# A nanobody against a probable CcdB protein

The starting design is a 122-residue nanobody directed at a probable CcdB protein from Betaproteobacteria. All structures and binding effects here come from computation, and experiments might show something different.

Target: MCTLSIPRPGEVVKAWMPETEEVCSPGRKFRPVFVVATDDRNGRTEVLCVYGTSQHIDRIGRGEFVVSCSDLPLEKPTKFSFRKMFWLPLDKTYFTDYEQQVSFGNLPVKYRRMLAFAAKEAGLG

Starting nanobody: QVQLQESGGGLVQAGGSLRLSCAASGTDLSLSETGWYRQAPGKERELVASIFVLDTTKYADSVKGRFTISRDNAKNTVYLQMNSLKPEDTAVYYCAVLELQDILFGDNERYWGQGTQVTVSS

Here is the predicted structure of the unmutated complex.
Amino acid sequence: MCTLSIPRPGEVVKAWMPETEEVCSPGRKFRPVFVVATDDRNGRTEVLCVYGTSQHIDRIGRGEFVVSCSDLPLEKPTKFSFRKMFWLPLDKTYFTDYEQQVSFGNLPVKYRRMLAFAAKEAGLG
Amino acid sequence: QVQLQESGGGLVQAGGSLRLSCAASGTDLSLSETGWYRQAPGKERELVASIFVLDTTKYADSVKGRFTISRDNAKNTVYLQMNSLKPEDTAVYYCAVLELQDILFGDNERYWGQGTQVTVSS
């Protein structure tokens, strides 16, 4: 069995990310997630992921930012929310579809200020 | 402009306890990786403990079970509770902060405090 590639901070990948932090199993959609960190936790590698959606991208709430599909090879513009951020196990059930990992690459540096602002908005929780 | 103020160091007998504080201004510690580092004479600076978003913590093996890092977001302050101190814990302890955006874009330049001396006598 091949070892999964470890995503890097700032990378956008796909994962079966659940809707809430209380979930003990993968979510129902293989969706873009923004990677914040990785760490060895609970005897395994885990990835701190920010939830992404292509819905309602024209409504940017507290702690959210939008990435254009001209800047990463996303199928649609995607909105990420620092208010939905969970550790996920780096394993095939969370990070593969048909045993394949998907990466869209690292967020371009032009997003630095937008990302910092969105993160600051969320951190007051 | 980020400023870090450490306090709480001093002289203590082996087996004793100290609590270090790192108060920050110009940055929000809840969205940063804040760490305590220590440097003994003739040795390289080493990570002792760090705290990150969602209160995720890491500890050096040499301090696990004895030291606890914590954060008070209302005071924008990070603490290091040091229990069961040993002479080998003697060092200058530094607070360091790496902001989230710097982590995400690969900047490794931390903001550092001036350090506080911890001396553990036999």

Residues are numbered sequentially along each chain, without an antibody numbering scheme.

The binder's CDR3 covers a hydrophobic patch where the target's strands meet a helix. Its L104 sits among target P9, F34, V36 and L115, and its F105 lies against L107, V109, R112 and L115. Binder D102 and D107 form salt bridges with target R112.

CDR2 rests on the strands, where binder T56 hydrogen-bonds to target W87 and binder K58 pairs with target D39. In CDR1, L31 meets the target's A119, K120 and G123. Each variant is built on, and compared with, the baseline: the best design so far.

## I103->D

I103->D leaves the nanobody a far weaker predicted binder. The CDR3 isoleucine only grazes target P9 and V36, yet with aspartate there is no reliable model of the complex. A charge beside this nonpolar surface may be costly to strip of water. The baseline stands.

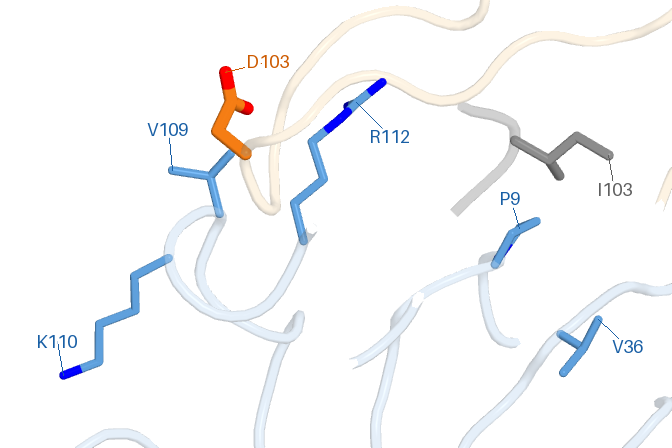
I103->D overlaid on the baseline pose near target P9, V36 and R112, with the old side chain gray, the new one orange and target residues blue. Dashes in these pictures mark polar contacts in a single prediction; the text counts only contacts that most of the models share.

## S30->G

For S30->G, the predicted binding verdict is neutral. The CDR1 serine brushes target G123, and glycine brushes L124 instead, while binder F105 picks up target P108. The serine side chain seems to contribute little, and the mutation is not carried forward.

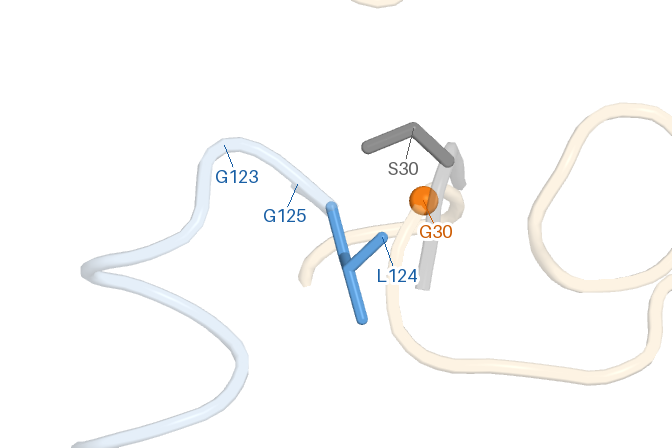
S30->G beside target G123, L124 and G125.

## V53->I + L54->F + L100->P

With V53->I + L54->F + L100->P, predicted binding worsens sharply, and no convincing pose emerges. In the baseline, binder V53 rests on target M85, L54 lightly touches L48, M85 and W87, and L100 meets F82. Larger side chains could crowd CDR2, or proline could distort CDR3, but the causes cannot be separated. None is retained.

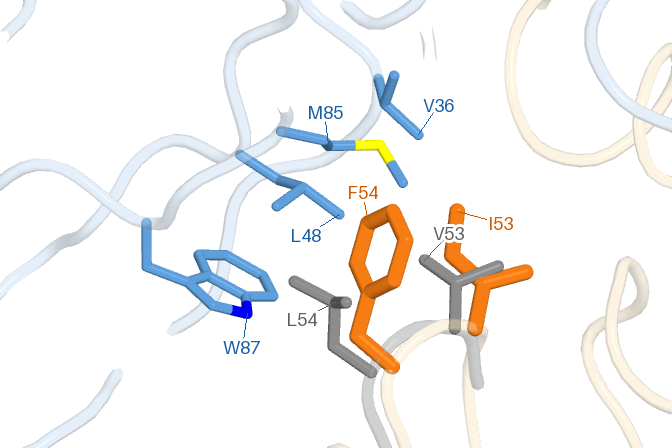
L54->F and V53->I overlaid on the baseline pose near target V36, L48, M85 and W87.

## T56->I

T56->I is, by prediction, a non-event for binding. Isoleucine keeps threonine's contact with target W87 but cannot form its hydrogen bond. Elsewhere, binder F52 and V53 lose target V36 and M85, while CDR1 gains L124 and G125. The hydrogen bond appears replaceable, and the baseline is unchanged.

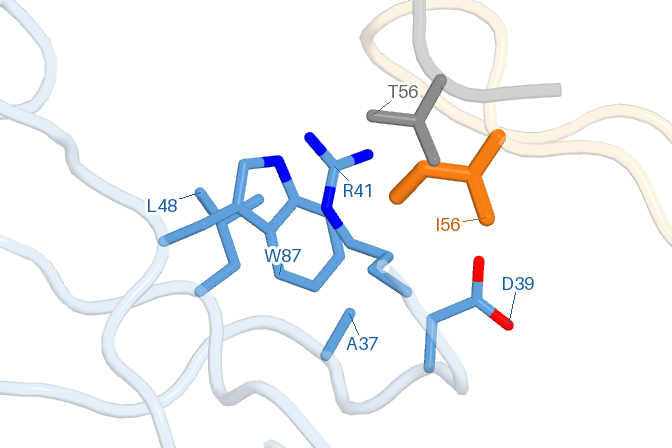
T56->I among target A37, D39, R41, L48 and W87.

## T56->Y

The predicted effect of T56->Y on binding is strongly positive. Where threonine engages only target W87, tyrosine lies against D39, R41 and W87 and hydrogen-bonds to D39. Its length, flat ring and terminal hydroxyl plausibly suit this mixed aromatic and charged surface.

Target L124 also becomes involved, touching binder L31 and V53 and forming a backbone hydrogen bond with L54, while V53 leaves target M85. This variant becomes the baseline.

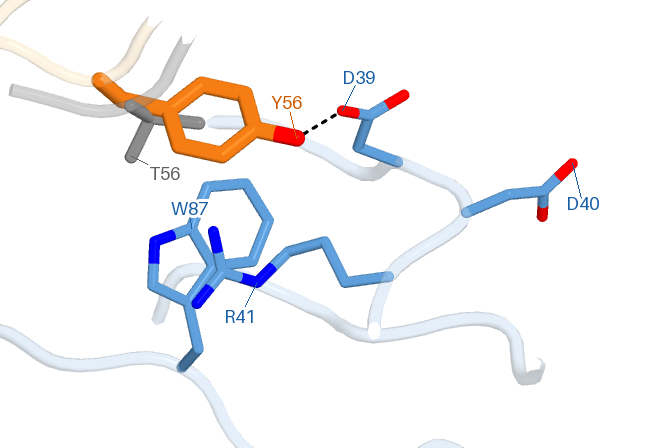
T56->Y with target D39, D40, R41 and W87.

## V53->I + Y56->I + L98->T

V53->I + Y56->I + L98->T yields a weaker binder in the model. I56 retains target W87 but gives up D39 and R41, and the binder's K58 salt bridge disappears. I53 only skims target V36, L48 and L124, and CDR3 position 98 has no lasting contact as either residue. Losing tyrosine's reach is a likely contributor, though it is not isolated here. The baseline stays.

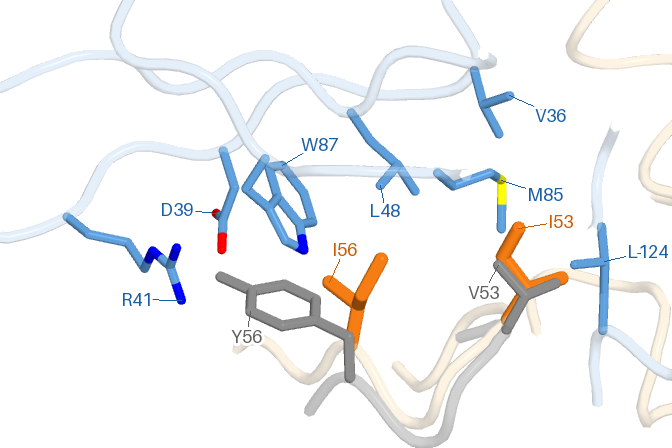
Y56->I and V53->I near target V36, D39, R41, W87 and L124.

## L104->G

The computed verdict on L104->G is very unfavorable. Leucine fills the site formed by target P9, G10, F34, V36 and L115, and with glycine the complex cannot be placed reliably. Removing the side chain probably takes away a hydrophobic anchor and loosens CDR3. Leucine stays.

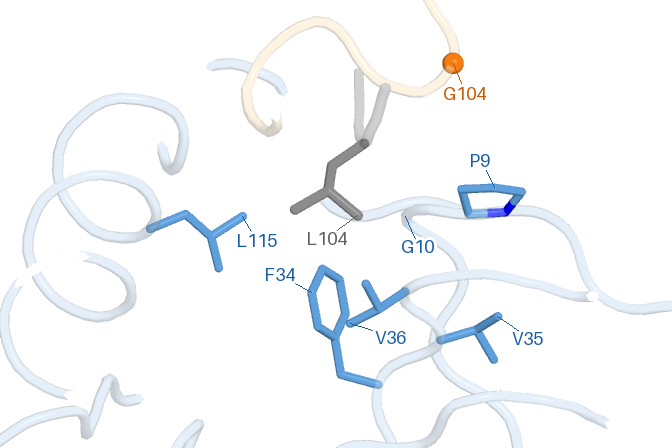
L104->G overlaid on the baseline pose among target P9, G10, F34, V36 and L115.

## S30->Q + L54->I + K58->Y

Under S30->Q + L54->I + K58->Y, modelled binding deteriorates greatly, leaving no dependable pose. In the baseline, binder S30 skirts target L124 and G125, L54 contacts M85 and L124, and K58 pairs with D39. Tyrosine cannot keep that salt bridge, and glutamine may crowd the target's C-terminus, but no single mutation can be blamed. The set is dropped.

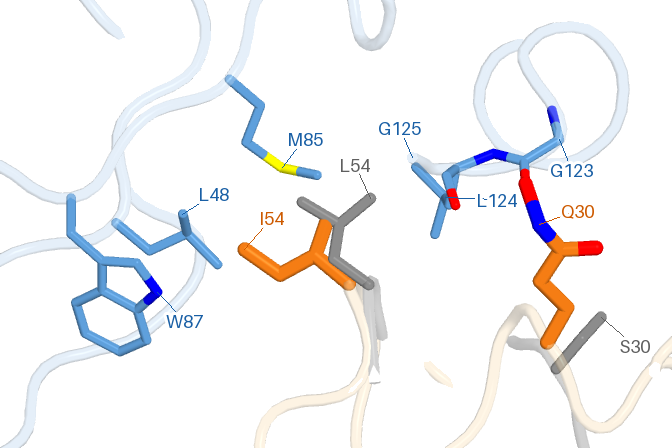
L54->I and S30->Q near target L48, M85, W87, L124 and G125.

## L104->F

L104->F amounts to a predicted loss for binding. Phenylalanine keeps leucine's partners and adds target F82, while neighboring binder F105 loses target L107. The rigid ring may fit the site less comfortably and disturb the loop, so added contact need not help. The baseline remains.

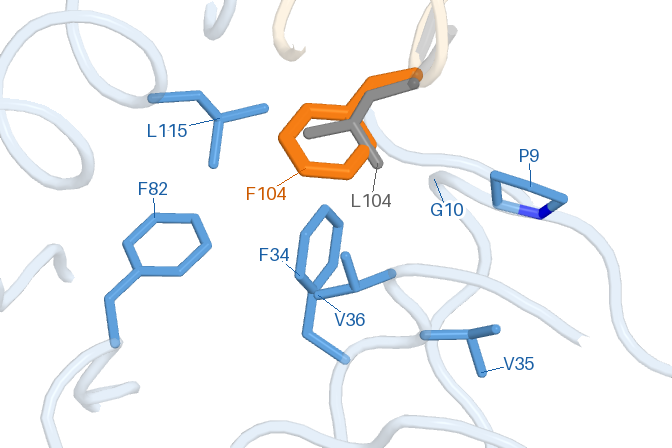
L104->F among target P9, G10, F34, V36, F82 and L115.

## Y56->R

The expected effect of Y56->R on binding is neutral. Arginine replaces the hydrogen bond to target D39 with salt bridges to D39 and E46, and still lies against R41 and W87. However, it brings positive charge close to R41, and binder L31 loses target K120 and L124 while gaining M85. These changes may cancel out. Tyrosine is kept, although either long side chain appears to serve.

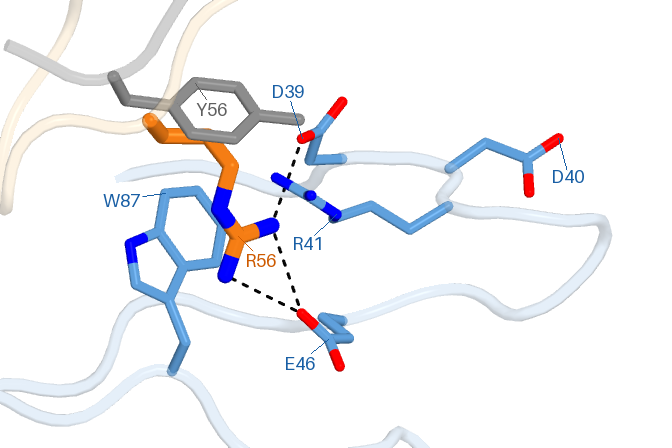
Y56->R with target D39, R41, E46 and W87.

## Y56->S + Q101->F + I103->R

Y56->S + Q101->F + I103->R leaves a much weaker predicted binder. Serine hydrogen-bonds to target R41 but abandons D39 and W87, and binder V53 and L54 lose their hold on target L124. In CDR3, F101 extends glutamine's contact with target R112 to L115 and A116, while R103 touches P9 as isoleucine does. The shortened side chain at 56 and the charge at 103 are both plausible liabilities. None of these mutations is adopted.

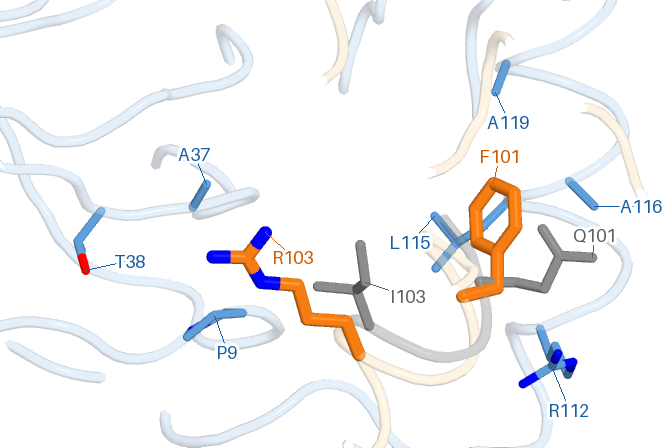
Q101->F and I103->R near target P9, R112, L115 and A116.

## L31->I

For L31->I, the modelled binding verdict is favorable. Isoleucine keeps leucine's contacts with target A119 and K120 and lets go of L124, while binder D28 gains a salt bridge with K120. The branched side chain may position CDR1 better against the end of the helix. This variant is the new baseline.

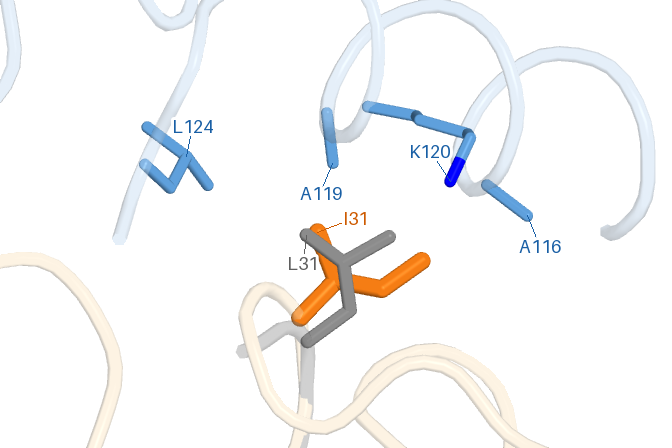
L31->I beside target A116, A119, K120 and L124.

## L54->G

With L54->G, predicted binding worsens. Leucine contacts target M85 and L124 and shares a backbone hydrogen bond with the latter, whereas glycine merely brushes L124. The side chain probably both buries nonpolar surface and steadies the backbone for that bond. The mutation is set aside.

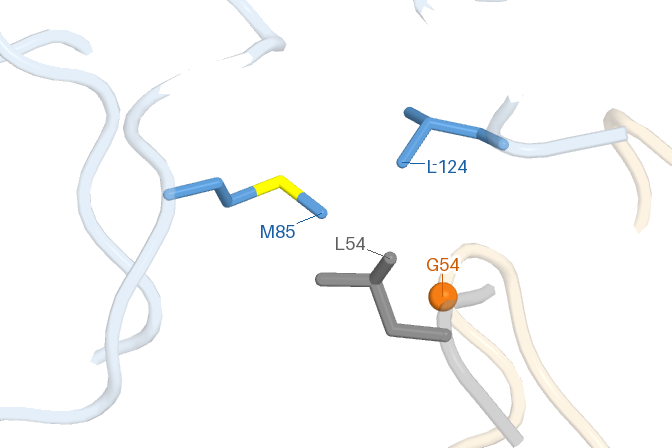
L54->G next to target M85 and L124.

## L100->K

L100->K is computed to be a heavy loss for binding. In this baseline, the CDR3 leucine has only glancing contact with target V36, A119 and L124, but the lysine variant has no trustworthy pose. These nonpolar neighbors offer nothing to balance a positive charge, which may explain the result. Leucine is retained.

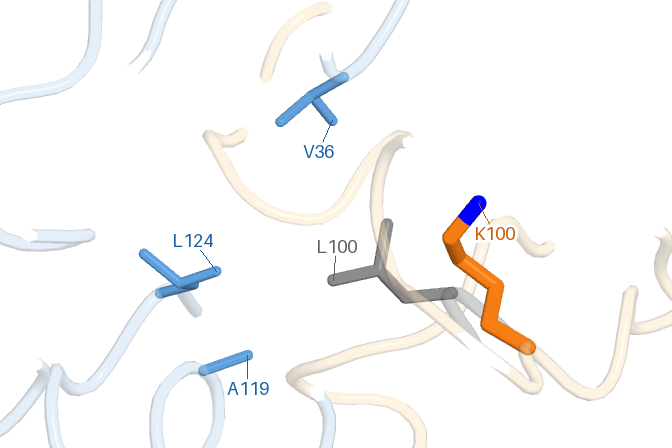
L100->K overlaid on the baseline pose near target V36, A119 and L124.

## L100->D

The predicted effect of L100->D is strongly negative. Placing aspartate in the same nonpolar surroundings also prevents a credible pose. Since both signs of charge fare poorly, the likely problem is burying a charge at all, along with losing leucine's bulk. The baseline holds.

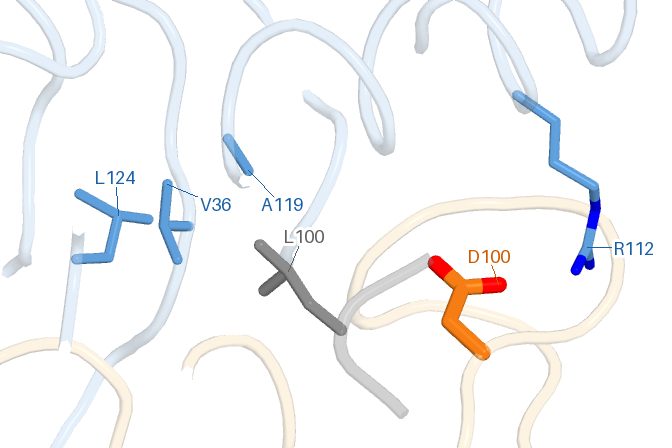
L100->D overlaid on the baseline pose near target V36, R112, A119 and L124.

## L104->E

L104->E makes the nanobody a far poorer binder in the prediction, with no settled pose. Glutamate would put a carboxylate where leucine sits among target P9, G10, F34, V36 and L115. Roughly matching the size is apparently insufficient without nonpolar character. The mutation is not kept.

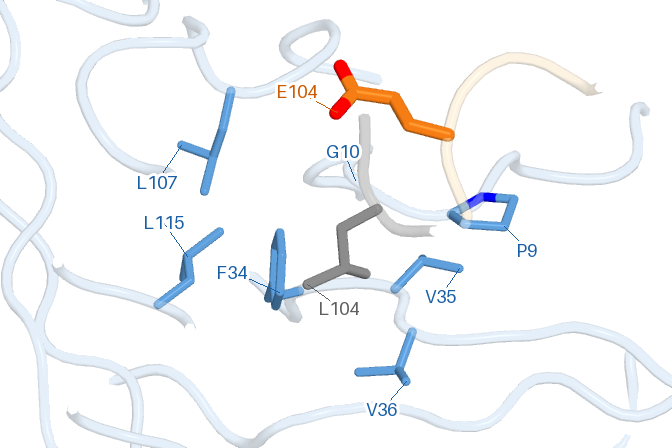
L104->E overlaid on the baseline pose among target P9, G10, F34, V36 and L115.

## L54->I + L104->M + F105->L

For L54->I + L104->M + F105->L, the predicted verdict is favorable. I54 shifts its side-chain contact from target M85 and L124 to L48, preserving the backbone bond to L124. M104 keeps all of leucine's partners. L105 holds target V109 and R112 but releases P108, Y111 and L115. Binder L100 and Q101 gain target F82 and L115, respectively, while the K58 salt bridge and the contact between binder I103 and target P9 lapse.

Flexible methionine beside a smaller neighbor may let CDR3 settle better, though credit belongs to the set. L54->I also appears in an earlier, poorly performing combination, so its own effect is unknown. All three are carried forward.

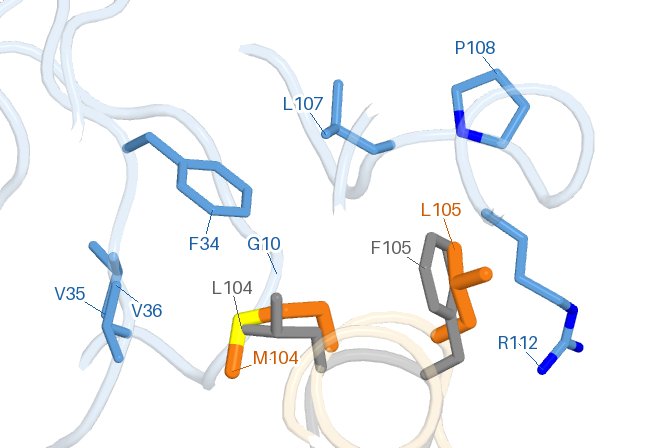
L104->M and F105->L near target G10, F34, V36, L107, P108 and R112.

## What the target asks of a binder

The best design carries L31->I + L54->I + T56->Y + L104->M + F105->L. It is predicted to bind far better than the start, with a confidently modelled interface.

Final nanobody: QVQLQESGGGLVQAGGSLRLSCAASGTDLSISETGWYRQAPGKERELVASIFVIDYTKYADSVKGRFTISRDNAKNTVYLQMNSLKPEDTAVYYCAVLELQDIMLGDNERYWGQGTQVTVSS

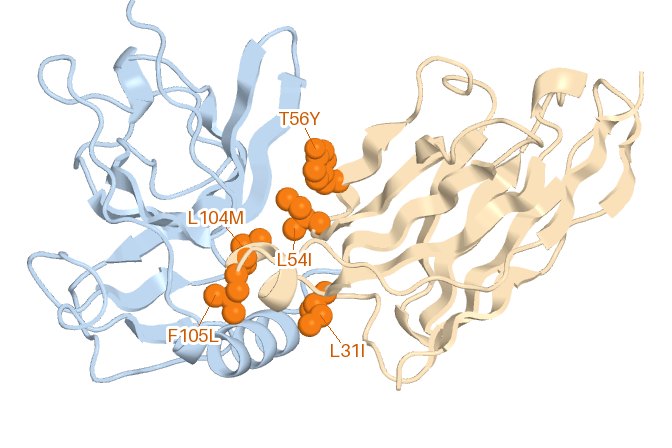
The final complex, with the target pale blue, the binder pale orange and the side chains that differ from the start as orange spheres.

The predictions favor a nonpolar CDR3 core. Binder position 104 needs a flexible aliphatic side chain, leucine or methionine, against target P9, G10, F34, V36 and L115. Leucine suits position 100, isoleucine suits 103, and 105 accommodates phenylalanine or, in the final combination, leucine. Binder D102 keeps its salt bridge to target R112 in the final design, though its contribution is untested.

In CDR2, they favor a long side chain at 56, tyrosine or arginine, that bonds to target D39 while lying against W87. An aliphatic residue at 54 accompanies the backbone bond to target L124. In CDR1, isoleucine is preferred to leucine at 31, against target A119 and K120.

The modelled liabilities are charge at binder positions 100, 103 and 104, glycine at 54 or 104, and a phenylalanine ring at 104. Even a residue that only grazes the nonpolar patch may need to stay uncharged.